Antibody substitutions against a Methylococcales PAS domain

The surface this antibody covers combines helices, loops and strands, with hydrophobic side chains lying among mostly acidic charged ones. It belongs to a PAS domain-containing protein from Methylococcales. All structures and binding effects here are computed estimates that would need experimental confirmation.

Target: MKNPLTENEQFLLQIKELTTSLNHVKAYVFTKDKQLRYTYANSKVCQLFNCPLEEIIGKTDEAFFDLETAEKLHSNDRRVINNNEHLEFEETNIIKETLEKRIYSCVKTPLHDSENNVIGLCGIASDITKQRSLEEQVAKQTKLIEKMLANKSLMMEAATKSLIKNIF

Starting antibody variable domains: VH: QVQLQQSGPELVRPGVSVKISCKGSGYTFTNQKMHWVKQSHAESLEWIGVIVFDSGKTNYNQKFKDKATMTVDISSSTAYLELARLTSEDSAIYYCARSMMIGRRFAYWGQGTLVTVSS VL: DIVMTQTPKFLLVSAGDKVTITCKASQSIKKYLTWYQQKPGQSPKLLIYYVSNRQTGVPDRFTGSGYGTDFTFTISTVQAEDLAVYFCQQTYRFPYTFGGGTKVEIK

Residues are numbered sequentially along each chain, without an antibody numbering scheme. Each step modifies the best design so far and is compared with it.

Problem 1. Heavy-chain K33, D54 and R104 form salt bridges with target E97, R102 and D66/E68, respectively. Is K33H+D54Q+R104Y predicted to bind more strongly?

Solution. No, it appears to bind far more weakly, and no reliable pose emerges. Losing the complementary charges is a plausible cause, though no single substitution can be blamed.

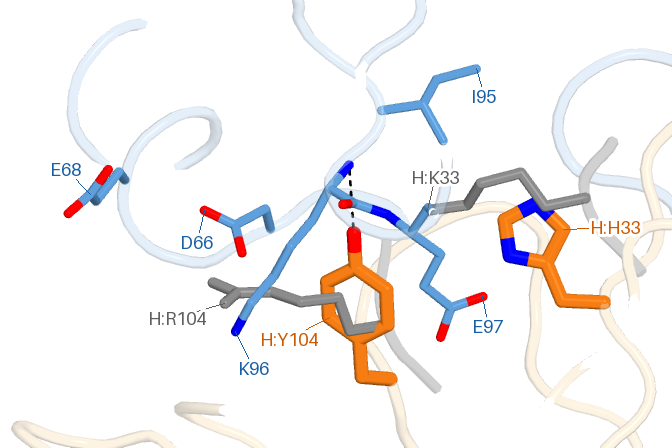
Heavy-chain R104Y and K33H near target D66, E68, K96 and E97, with old side chains gray, new ones orange and target residues blue. Each close-up shows one of several predicted models, with close polar atoms joined by dashes; the text follows the consensus of the predictions, so the two can differ.

Problem 2. Heavy-chain Y27 grazes target Q47 and N50, while heavy-chain S55 and N59 hydrogen-bond to target E100 and the E97 backbone. How does Y27N+S55R+N59R fare?

Solution. It is predicted to fare worse. N27 has no stable contact, R55 pairs with target E100, and R59 keeps the backbone bond. The added salt bridge evidently cannot offset the combined costs.

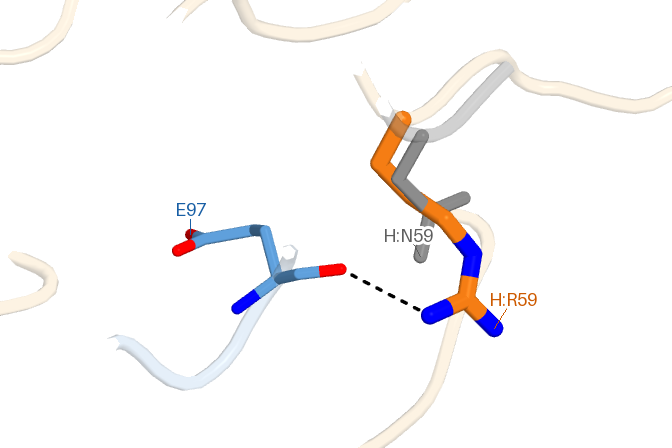
Heavy-chain N59R beside target E97.

Problem 3. Heavy-chain I102, in CDR-H3, rests against target F65, T69 and N93 to I95, with a backbone hydrogen bond to D66. Does I102F weaken predicted binding?

Solution. No, it strengthens it, and the substitution is carried forward. The phenylalanine gives up target T69 but keeps the rest and reaches target R102 and Y104. Its broad ring probably fills this partly aromatic site more completely.

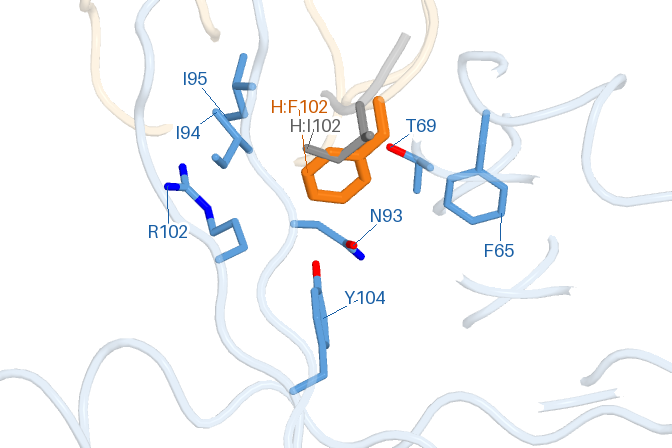
Heavy-chain I102F among target F65, I95, R102 and Y104.

Problem 4. Heavy-chain Y108 hydrogen-bonds to the backbone of target N50. Is Y108F expected to bind more strongly?

Solution. No, it appears comparable, so Y108 stays. Without the hydroxyl, the ring makes no lasting contact, suggesting that this bond contributes little.

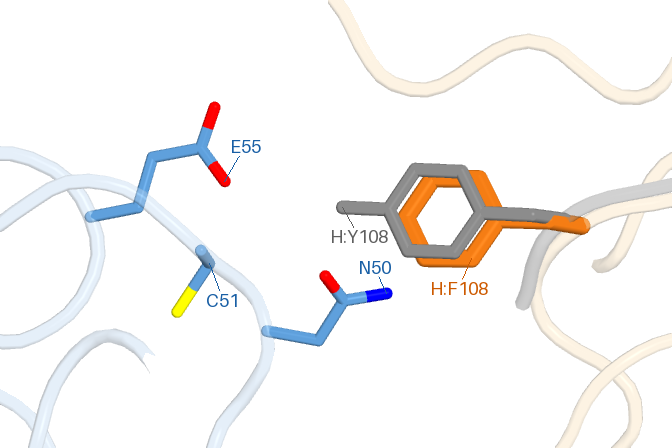
Heavy-chain Y108F near target N50, C51 and E55.

Problem 5. Heavy-chain Y27 now lies against target N50 and C51, heavy-chain F102 fills the site beside target F65, and heavy-chain Y108 bonds to target N50. How does Y27F+F102N+Y108R fare?

Solution. It is predicted to fare far worse. F27 retains only target N50, and R108 finds no steady partner. N102 keeps target F65 and the backbone bond but loses the strand contacts. That lost packing is the likeliest cause, although the other substitutions may contribute.

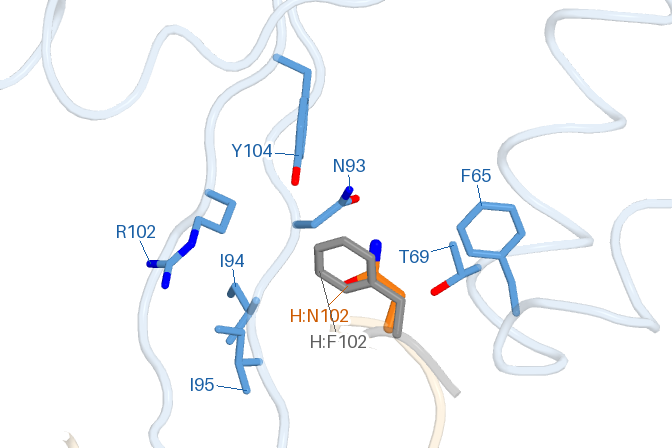
Heavy-chain F102N among target F65, I95, R102 and Y104.

Problem 6. Heavy-chain Q32 bonds to the backbone of target Q47 and L48 and touches N50. Heavy-chain M100 contacts target F49 and F64, and heavy-chain G103 skims the region around target F65. Does Q32N+M100L+G103S weaken predicted binding?

Solution. No, it strengthens it, and all three are carried forward. N32 hydrogen-bonds to target N50, L100 adds N50 to its packing, and S103 settles against target F65. Heavy-chain T28 also gains hydrogen bonds to target Q47. A snugger fit seems likely, but the credit belongs to the set.

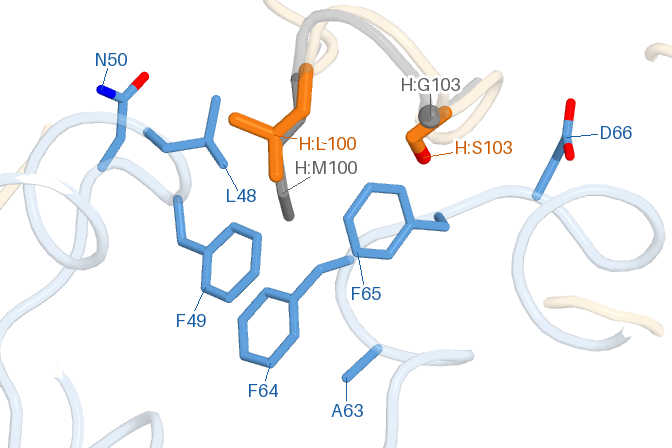
Heavy-chain M100L and G103S beside target F49, N50, F64 and F65.

Problem 7. Heavy-chain N32, in CDR-H1, hydrogen-bonds to target N50. Is N32Y predicted to bind more strongly?

Solution. No, it appears to bind more weakly. The tyrosine makes no stable contact, and neighbouring heavy-chain Y27 and T28 lose contacts with target Q47. The ring may be too bulky where an amide fits.

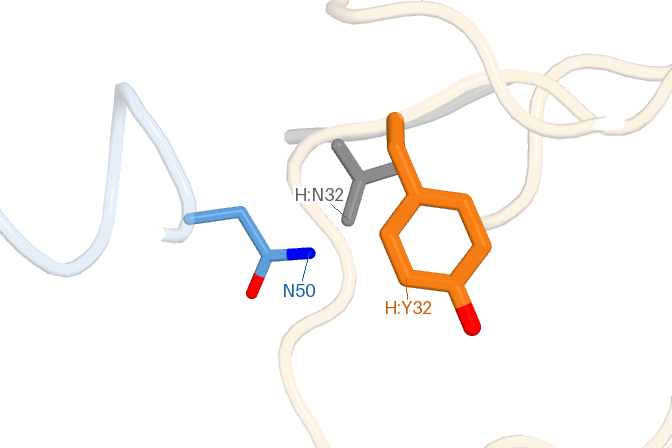
Heavy-chain N32Y beside target N50.

Problem 8. Heavy-chain M101 leans on target I95. How does M101L fare?

Solution. It is predicted to fare about equally, so M101 stays. Leucine makes the same contact, suggesting that either hydrophobic side chain serves.

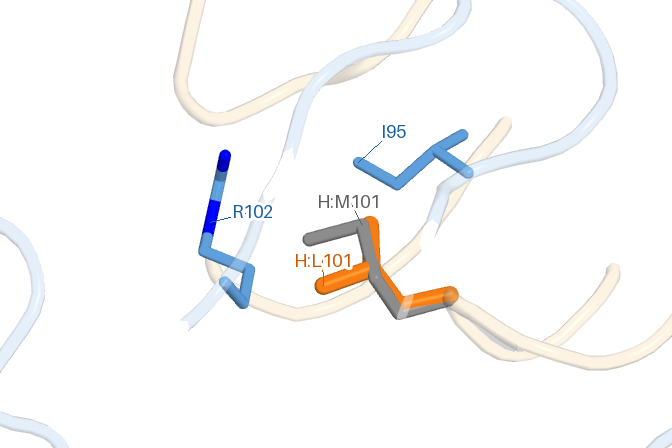
Heavy-chain M101L near target I95 and R102.

Problem 9. Heavy-chain S55 bonds to target E100, and heavy-chain R104 pairs with target D66 while touching K96. Light-chain Y50 bonds to the target F65 backbone and covers D66 and L67. Does heavy-chain S55T+R104E with light-chain Y50E weaken predicted binding?

Solution. Yes, greatly. T55 only brushes the target, E104 loses the salt bridge and sits near target E97, and E50 keeps only target L67. Adding negative charge to an acidic surface probably compounds the lost bonds.

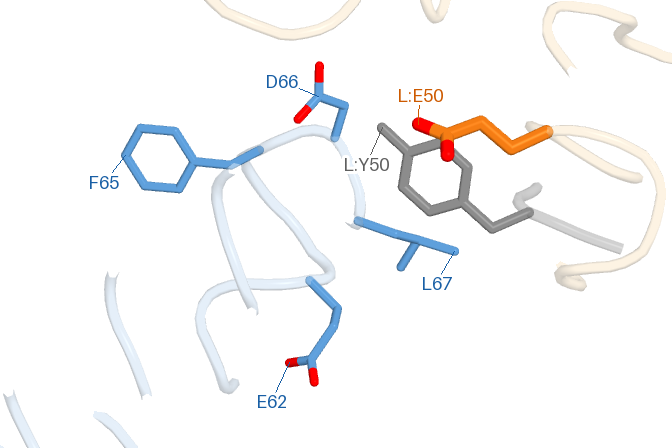
Light-chain Y50E near target F65, D66 and L67.

Problem 10. Light-chain T56 hydrogen-bonds to target K59. Is T56E predicted to bind more strongly?

Solution. No, it appears comparable, so T56 stays. The glutamate forms a salt bridge with target K59, perhaps too exposed to water to outdo the hydrogen bond.

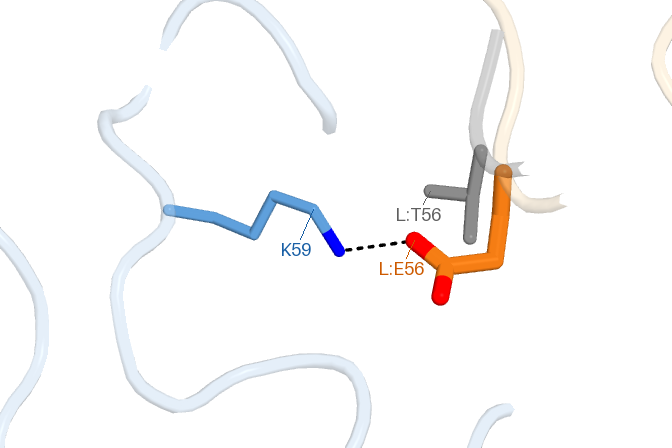
Light-chain T56E beside target K59.

Problem 11. Light-chain Y32 rests on target L67. How does Y32K fare?

Solution. It is predicted to fare worse. The lysine pairs with target E68 but leaves L67, and heavy-chain T28 loses its bonds to target Q47. The charge pair may be a poor trade for aromatic packing.

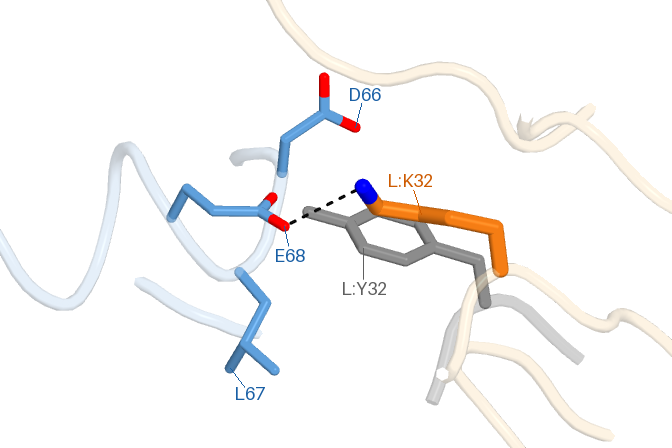
Light-chain Y32K near target D66, L67 and E68.

Problem 12. Heavy-chain Y27 contacts target Q47, N50 and C51, heavy-chain S103 touches target F65, and heavy-chain R104 pairs with target D66. Does Y27M+S103R+R104I weaken predicted binding?

Solution. Yes, by a wide margin. M27 keeps only target N50. R103 reaches target F64 and the A63 backbone, while I104 touches target K96 but has no salt bridge. An arginine one position earlier apparently cannot make up for these combined losses.

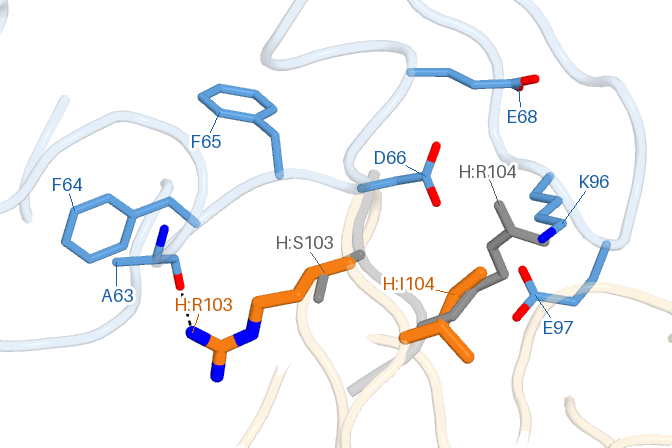
Heavy-chain R104I and S103R near target A63, F64, F65, D66 and K96.

Problem 13. Heavy-chain S103 sits against target F65. Is S103L predicted to bind more strongly?

Solution. No, it appears to bind more weakly. Leucine adds contact with target F64, but heavy-chain V2, Y27 and T28 lose contacts around target Q47 and N50. Extra bulk may shift the antibody's seating.

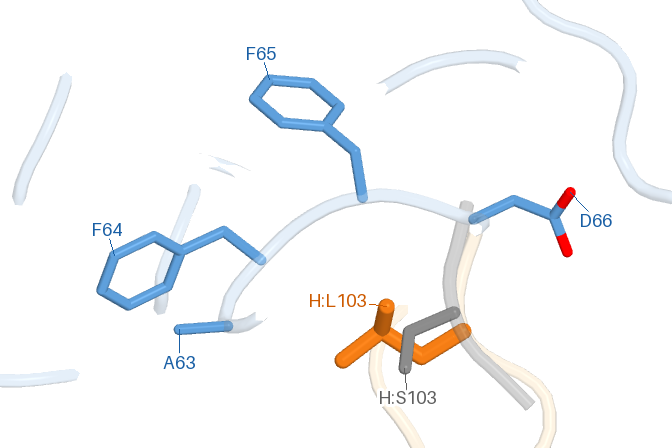
Heavy-chain S103L beside target F64 and F65.

Problem 14. Light-chain Y96 lies against target E97 and hydrogen-bonds to it. How does Y96E fare?

Solution. It is predicted to fare worse. Both interactions vanish, and the new carboxylate sits close to that of target E97, where repulsion is likely.

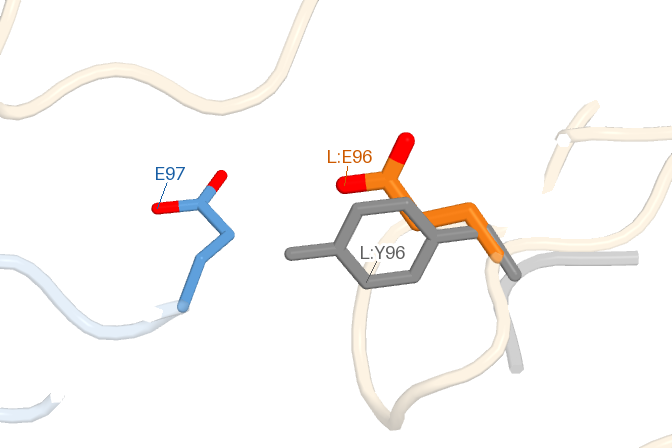
Light-chain Y96E beside target E97.

Problem 15. Heavy-chain M101 contacts target I95. Does M101D weaken predicted binding?

Solution. Yes, it does, although the aspartate still touches target I95 and gains a salt bridge with target R102. Since leucine is tolerated, the cost probably comes from placing a charge against a hydrophobic surface.

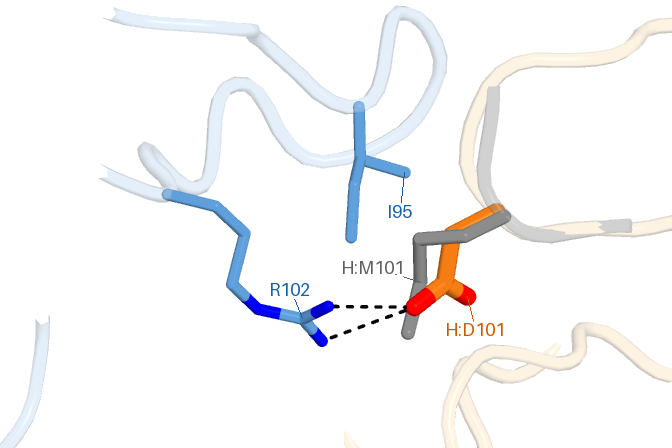
Heavy-chain M101D near target I95 and R102.

Problem 16. Heavy-chain R104 pairs with target D66, light-chain Y32 rests on target L67, and light-chain Y49 grazes target E62 and A63. Is heavy-chain R104T with light-chain Y32F+Y49F predicted to bind more strongly?

Solution. No, it appears to bind more weakly. T104 keeps only target K96, F32 moves to target E68, and F49 contacts target A63. The missing salt bridge is again a suspect, though not tested alone.

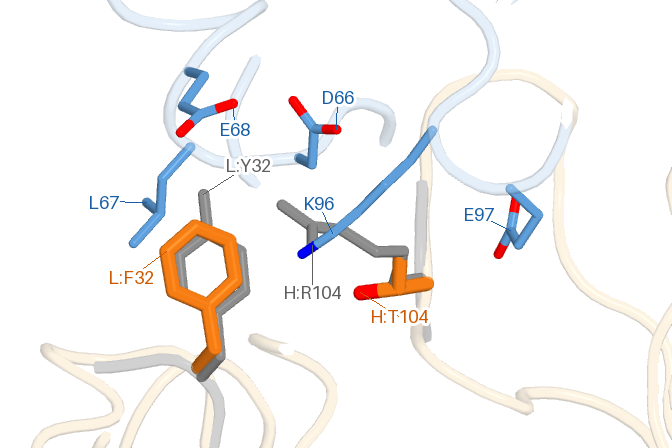
Heavy-chain R104T and light-chain Y32F near target D66, L67, E68 and K96.

Problem 17. Heavy-chain L100 nestles against target F49, N50 and F64. How does L100V fare?

Solution. It is predicted to fare worse. Valine touches only target F49 and seems too short to reach F64 as leucine and methionine do.

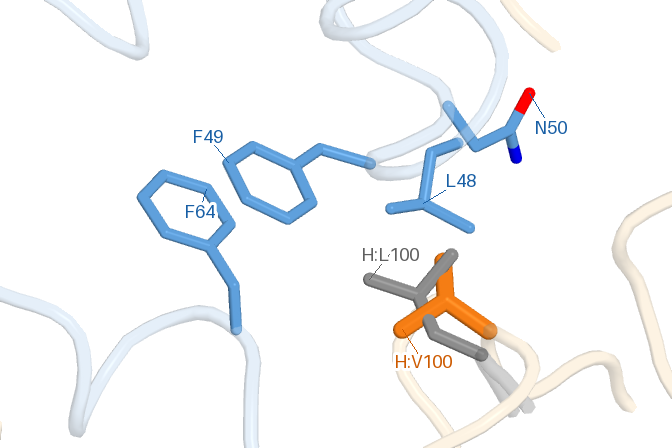
Heavy-chain L100V near target F49, N50 and F64.

The best design overall comes from step 6. It carries heavy-chain Q32N+M100L+I102F+G103S and is predicted to bind far better than the start, with a confidently modelled interface.

Final design: VH: QVQLQQSGPELVRPGVSVKISCKGSGYTFTNNKMHWVKQSHAESLEWIGVIVFDSGKTNYNQKFKDKATMTVDISSSTAYLELARLTSEDSAIYYCARSLMFSRRFAYWGQGTLVTVSS VL: DIVMTQTPKFLLVSAGDKVTITCKASQSIKKYLTWYQQKPGQSPKLLIYYVSNRQTGVPDRFTGSGYGTDFTFTISTVQAEDLAVYFCQQTYRFPYTFGGGTKVEIK

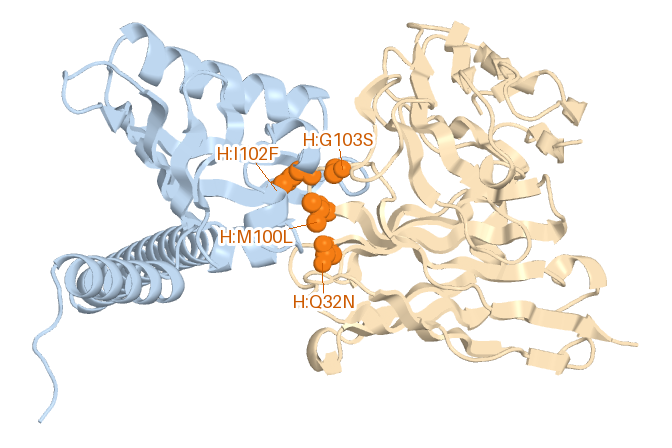
The final complex, with the target pale blue, the antibody pale orange and side chains that differ from the start as orange spheres.

The predictions favor an interface centred on CDR-H3 of the heavy chain: a large aromatic at 102 between target F65 and Y104, a hydrophobic residue at 100 long enough to span target F49 and F64, methionine or leucine at 101 against target I95, and a small residue at 103. They also favor keeping heavy-chain R104 opposite target D66, although it is only ever replaced alongside other substitutions.

Around this core, they favor a compact amide at heavy-chain 32 beside target N50, and tyrosines at light-chain 32 and 96 against target L67 and E97. They disfavor acidic residues near target D66 and E97, extra bulk at heavy-chain 32 or 103, and trading hydrophobic packing for a salt bridge.